User: The target is a DUF2218 domain-containing protein from Alphaproteobacteria, and the binder is an antibody Fv. Where do they meet?

Target: MLKQTVTACGAKLACQVDWMGPKTGQMELDMPVSTSTVATAHASKYLQQLCKHWSHKFAVEFTAEHGRVPFSDTAEVTFAADANALHVTLSVAEPSQLERYETVVADHLKRFAFREELHITWNT

Starting Fv: VH: QVQLVQSGAEVKKPGASVKVSCKAFGYTFTDYDIHWVRQAPGQGLEWVGWIDPEDGDTNYAQKFQGRVTMTRDTSISTAYMELSRLRSDDTAVYYCARAIYSGSGLGIWGQGTMVTVSS VL: DIQMTQSPSSVSASVGDRVTIACRASESVSYDLNWYQQRPGKAPQLLIYAADELQSGVPSRFSGSGSGTDFTLTINSLQPEDFATYYCQQDFNAPETFGGGTKLEIK

Model: All structures and binding outcomes here are computed predictions, not measurements. Binder residues carry H: or L: for the heavy or light chain, each numbered sequentially; target residues have no prefix.

The site is mostly helical and rich in basic residues. The heavy chain sits around K52, H56 and K57, while the light chain reaches K57 and the helix from R100 to R111. Each candidate is compared with the parent sequence, the best design so far.

User: Is the L:E96F candidate predicted to bind more strongly?

Model: No, it is predicted to bind far more weakly. Neither side chain at this CDR-L3 position touches the target steadily, but H:S102 and H:G103 lose their hydrogen bonds to the K57 backbone, suggesting an indirect effect.

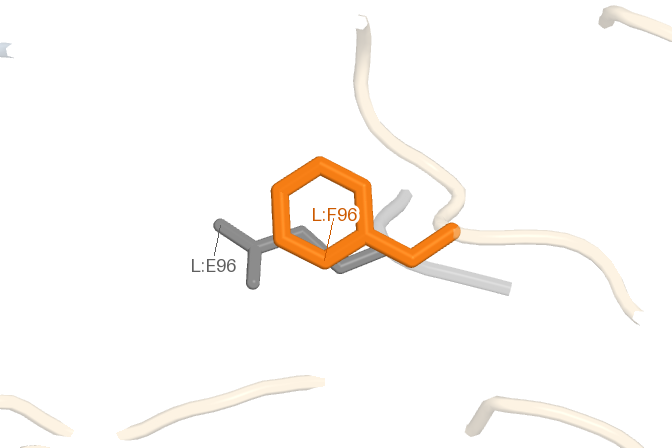
L:E96F, with the old side chain gray and the new one orange; target residues, otherwise blue, are too distant to appear. Throughout, dashed lines are the polar contacts of just the one model drawn; some don't hold up in repeat predictions, and the text doesn't count them.

User: Does H:D33F make the association less stable?

Model: Yes, the modelled association is less stable. In CDR-H1, aspartate forms a salt bridge with K3 and a hydrogen bond to H56; phenylalanine instead rests against S55 and H56. The pose shifts, the K52 salt bridge passes from H:D55 to H:D57, and L:F92 leaves D107. The new packing apparently cannot cover the losses.

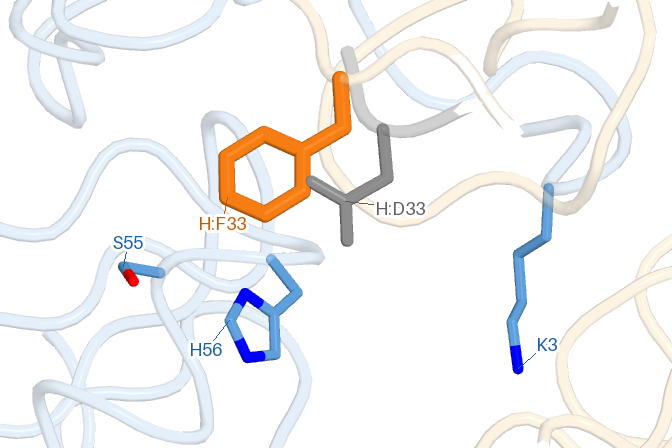
H:D33F with target K3, S55 and H56.

User: Evaluate H:Y101N: better binder, worse binder, or equivalent?

Model: A worse binder, by prediction. The CDR-H3 tyrosine has no lasting target contact, and asparagine only grazes M1. The hydrogen bonds from H:S102 and H:G103 to K57 disappear, so tyrosine may help shape the loop.

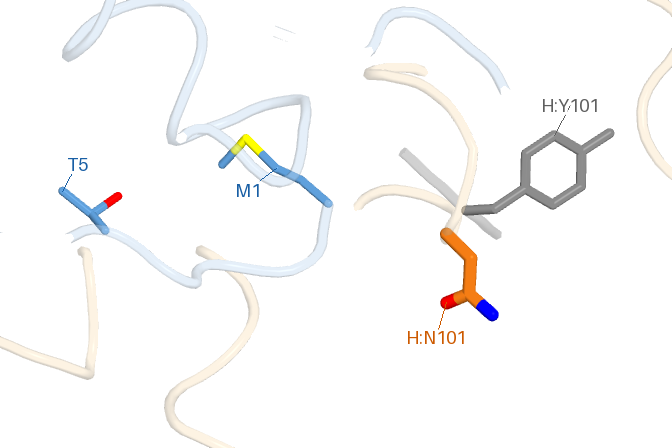
H:Y101N with target M1 and T5.

User: Quick question: do H:D33F, H:A99L and L:N93D together improve binding?

Model: Yes, predicted binding goes up, and this becomes the parent sequence. H:F33 again trades polar contacts for packing against S55 and H56. In CDR-H3, leucine reaches K57, which alanine does not. In CDR-L3, aspartate turns a hydrogen bond with R111 into a salt bridge. Since H:D33F alone fares worse, one or both companions probably supply the benefit, but their shares cannot be separated.

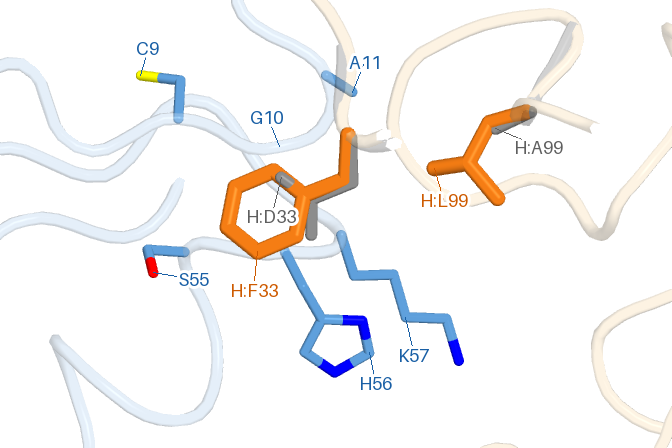
H:D33F and H:A99L near target S55, H56 and K57, with the old binder laid onto the new pose.

User: Is it correct that H:S102K outperforms this parent sequence?

Model: Yes, it outperforms it in the predictions and is carried forward. This CDR-H3 position gives up its hydrogen bond to the K57 backbone and lies against F58 as the pose shifts. Lysine's long hydrocarbon stem may suit the aromatic ring, enough to offset a lost salt bridge between H:D52 and K12.

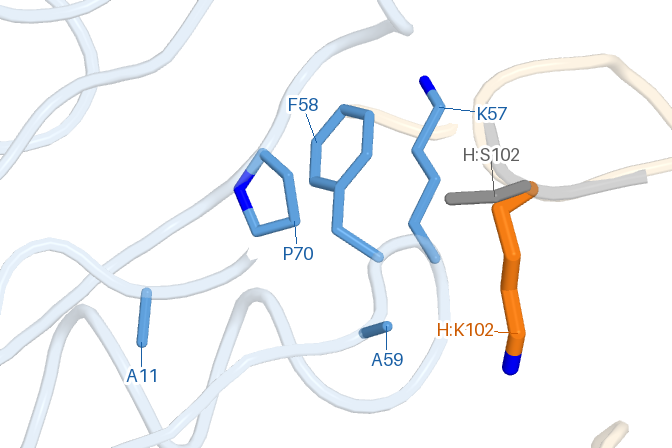
H:S102K with target K57, F58 and A59.

User: Is the candidate with H:K102L, L:Y31F and L:D93V going to bind worse?

Model: Yes, it is expected to bind far worse. Leucine touches K57 and A59 as well as F58, and phenylalanine in CDR-L1 keeps tyrosine's contacts with R100, T103 and V104. Valine still touches R111 but cannot pair with its charge. That lost salt bridge is a plausible cause, though not an isolated one.

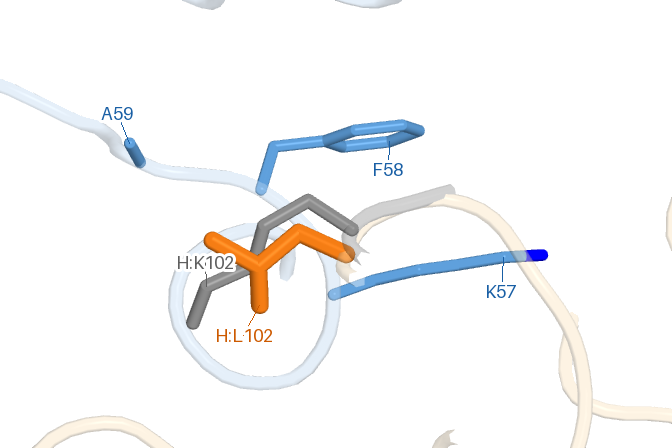
H:K102L with target K57, F58 and A59.

User: Is the candidate with H:F33Y, H:D57R and L:Y31S predicted to bind more strongly?

Model: No, its predicted binding is far weaker. H:Y33 keeps the contacts with S55 and H56. Arginine in CDR-H2, however, removes the K52 salt bridge and brings positive charge toward a basic patch. L:S31 merely brushes R100, leaving T103 and V104, while L:S30 and L:F92 lose D107. Both charge reversal and lost packing may contribute.

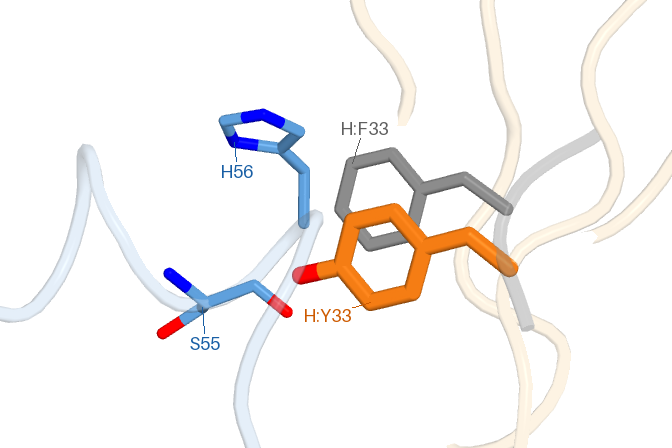
H:F33Y with target S55 and H56.

User: Do H:A99L's replacement by aspartate (H:L99D), H:S104L and L:F92M make the association less stable?

Model: Yes, the computed association is far less stable. In the parent sequence, H:L99 lies against K57, H:S104 in the same loop skims it, and L:F92 in CDR-L3 covers D107, H108 and R111. The candidate cannot be placed reliably on the target, so no new contacts can explain the result.

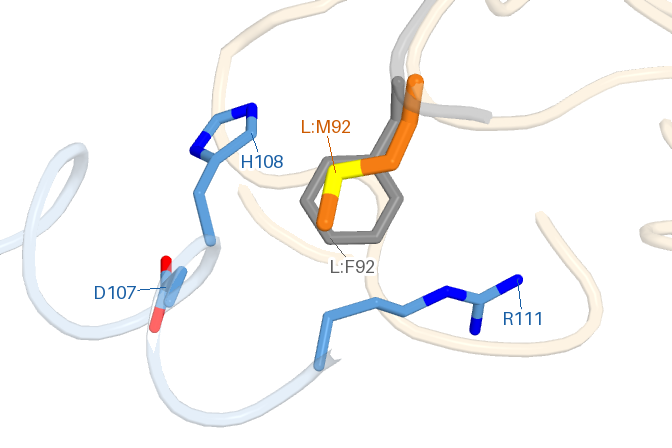
L:F92M with target D107, H108 and R111, the candidate overlaid on the parent's pose.

User: Evaluate L:A50L: better, worse, or equivalent?

Model: Worse, as modelled. This CDR-L2 residue keeps its backbone hydrogen bond to R100 and adds packing against R100 and Y101, but the pose shifts. The extra bulk may push the binder out of a better fit.

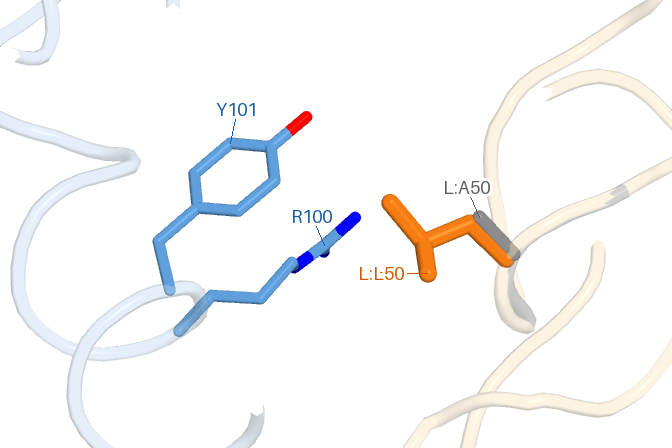
L:A50L with target R100 and Y101, the old binder superimposed on the new pose.

User: Quick question: does L:Y31E improve binding?

Model: No, predicted binding is far worse. Glutamate gains a salt bridge with R100 but abandons T103 and V104, and L:F92 loses D107. Covering this helix with a ring seems to matter more than matching its charge.

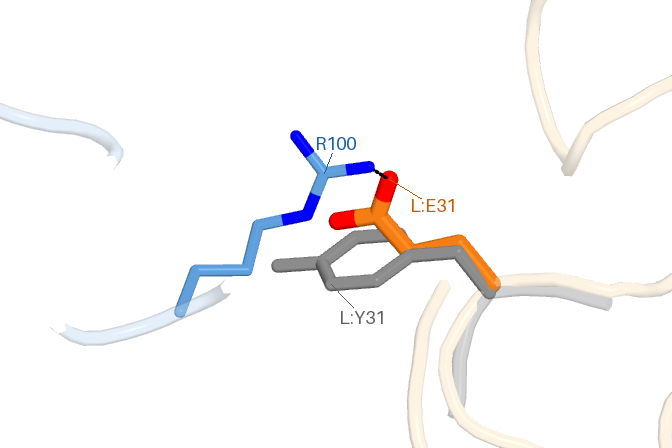
L:Y31E with target R100, the old binder laid onto the new pose.

User: Is it correct that L:D52T outperforms the parent sequence?

Model: No, predicted performance is on par, and the parent sequence stays. In CDR-L2, a hydrogen bond to R100 replaces the salt bridge, suggesting that a neutral polar partner suffices here.

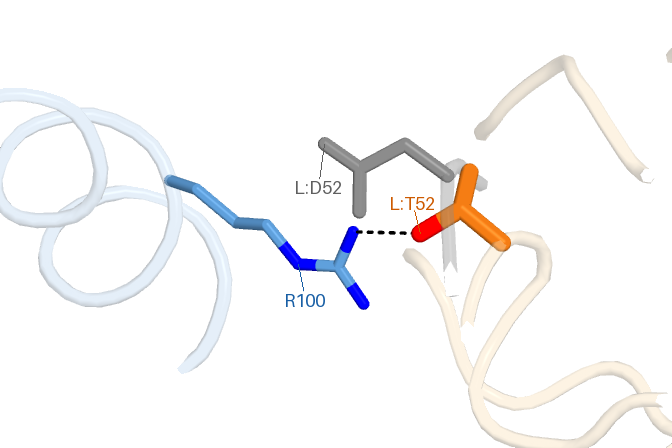
L:D52T with target R100.

User: Is L:E96F, made on the current parent sequence, going to bind worse?

Model: No, it is predicted to bind better, and it is kept. Glutamate only grazes H56, whereas phenylalanine settles against H53 and H56, plausibly a good ring-to-ring fit. In the starting design, the same mutation finds no steady contact and fares far worse. The intervening mutations may have brought the histidines within reach.

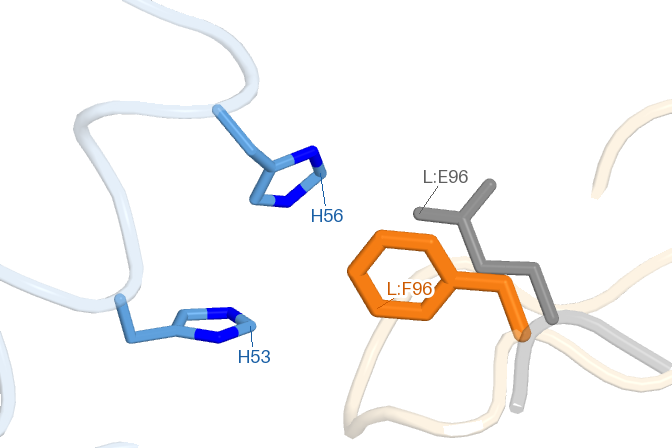
L:E96F with target H53 and H56.

User: Is the candidate with L:E27H, L:D32T and L:F92I predicted to bind more strongly?

Model: No, it appears far weaker in the predictions. In CDR-L1, histidine loses the R111 salt bridge, and threonine exchanges a hydrogen bond to H108 for contact with K57. In a shifted pose, isoleucine keeps H108 but leaves D107 and R111 for W54, F58 and V104. New backbone hydrogen bonds form, apparently without making up for the lost contacts.

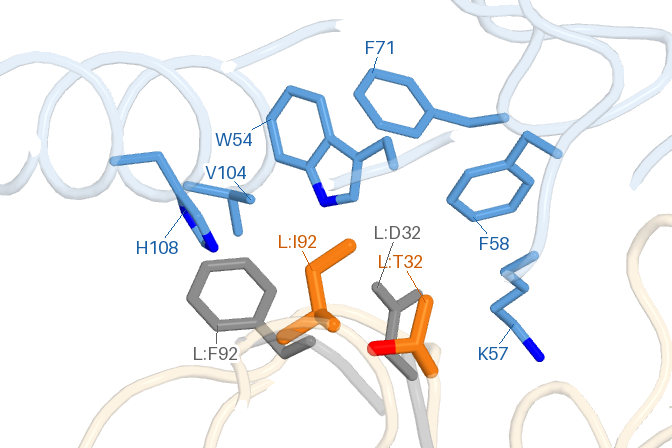
L:F92I and L:D32T near target W54, K57, F58, V104 and H108, with the old binder overlaid on the new pose.

User: Do H:D52E, H:E54V and L:Y31K make the association less stable?

Model: Yes, modelled stability falls. In CDR-H2, H:E52 gains a salt bridge with K52, while H:V54, like the glutamate it replaces, has no steady contact. L:K31 retains R100 but loses T103 and V104. The pose shifts, moving L:S30 from D107 to R100 and L:D32 from H108 to K57. The missing ring may again be costly, though the other mutations cloud that reading.

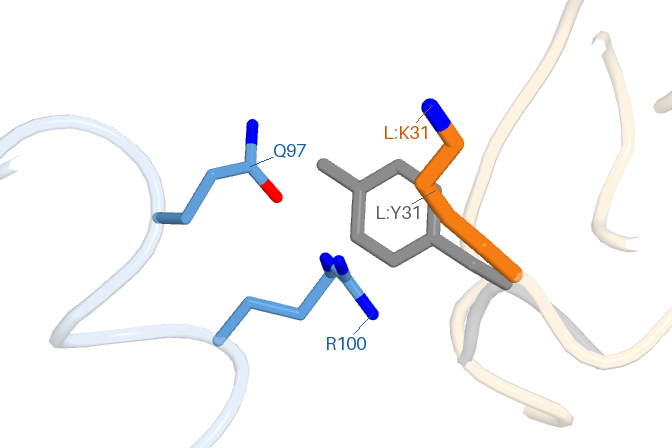
L:Y31K with target Q97 and R100, the old binder superimposed on the new pose.

User: Evaluate H:G103Y: better, worse, or equivalent?

Model: A far worse binder, by prediction. This CDR-H3 position keeps its backbone hydrogen bond with K57 and adds contact with F58 and S72, but H:W50 loses H56. The large ring may disturb the neighbouring fit, or the loop may need glycine's flexibility.

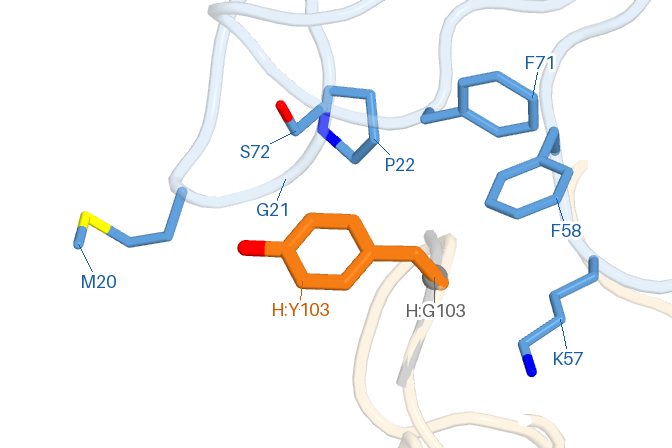
H:G103Y with target K57, F58 and S72.

User: Which design comes out best overall?

Model: The one carrying H:D33F, H:A99L, H:S102K, L:N93D and L:E96F. It is predicted to bind far better than the start, with a confidently modelled interface.

Final Fv: VH: QVQLVQSGAEVKKPGASVKVSCKAFGYTFTDYFIHWVRQAPGQGLEWVGWIDPEDGDTNYAQKFQGRVTMTRDTSISTAYMELSRLRSDDTAVYYCARLIYKGSGLGIWGQGTMVTVSS VL: DIQMTQSPSSVSASVGDRVTIACRASESVSYDLNWYQQRPGKAPQLLIYAADELQSGVPSRFSGSGSGTDFTLTINSLQPEDFATYYCQQDFDAPFTFGGGTKLEIK

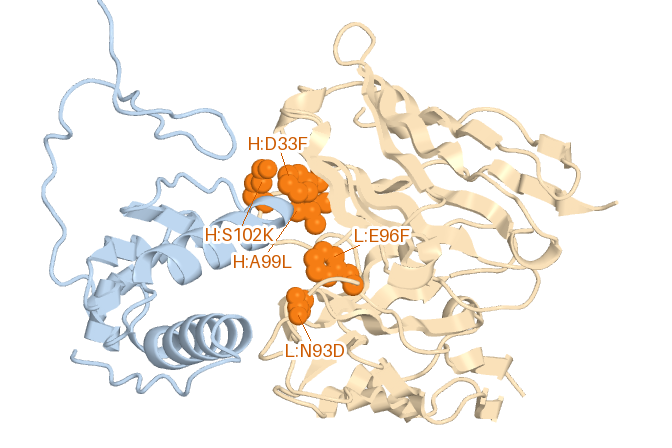
The final complex, with the target pale blue, the binder pale orange and the side chains that differ from the start as orange spheres.

User: What does this target want from a binder?

Model: The predictions favor aromatic rings against the helices: L:Y31 over R100, T103 and V104, and L:F92 over D107, H108 and R111. H:F33, H:W50 and L:F96 gather around H56, although either phenylalanine alone worsens the starting design. In CDR-H3, they favor hydrocarbon reach from H:L99 to K57 and from H:K102 to F58, with H:G103 bonding to the K57 backbone.

The favored design also meets basic residues with acids: H:D57 at K52, L:D91 at K57, and L:E27 and L:D93 at R111. L:D32 hydrogen-bonds to H108, while threonine serves about as well as L:D52 at R100.

The predictions argue against bulk at L:A50 or H:G103, against giving up the ring of L:Y31 or H:Y101, and, less certainly because those mutations come in groups, against removing the acids facing K52 and R111.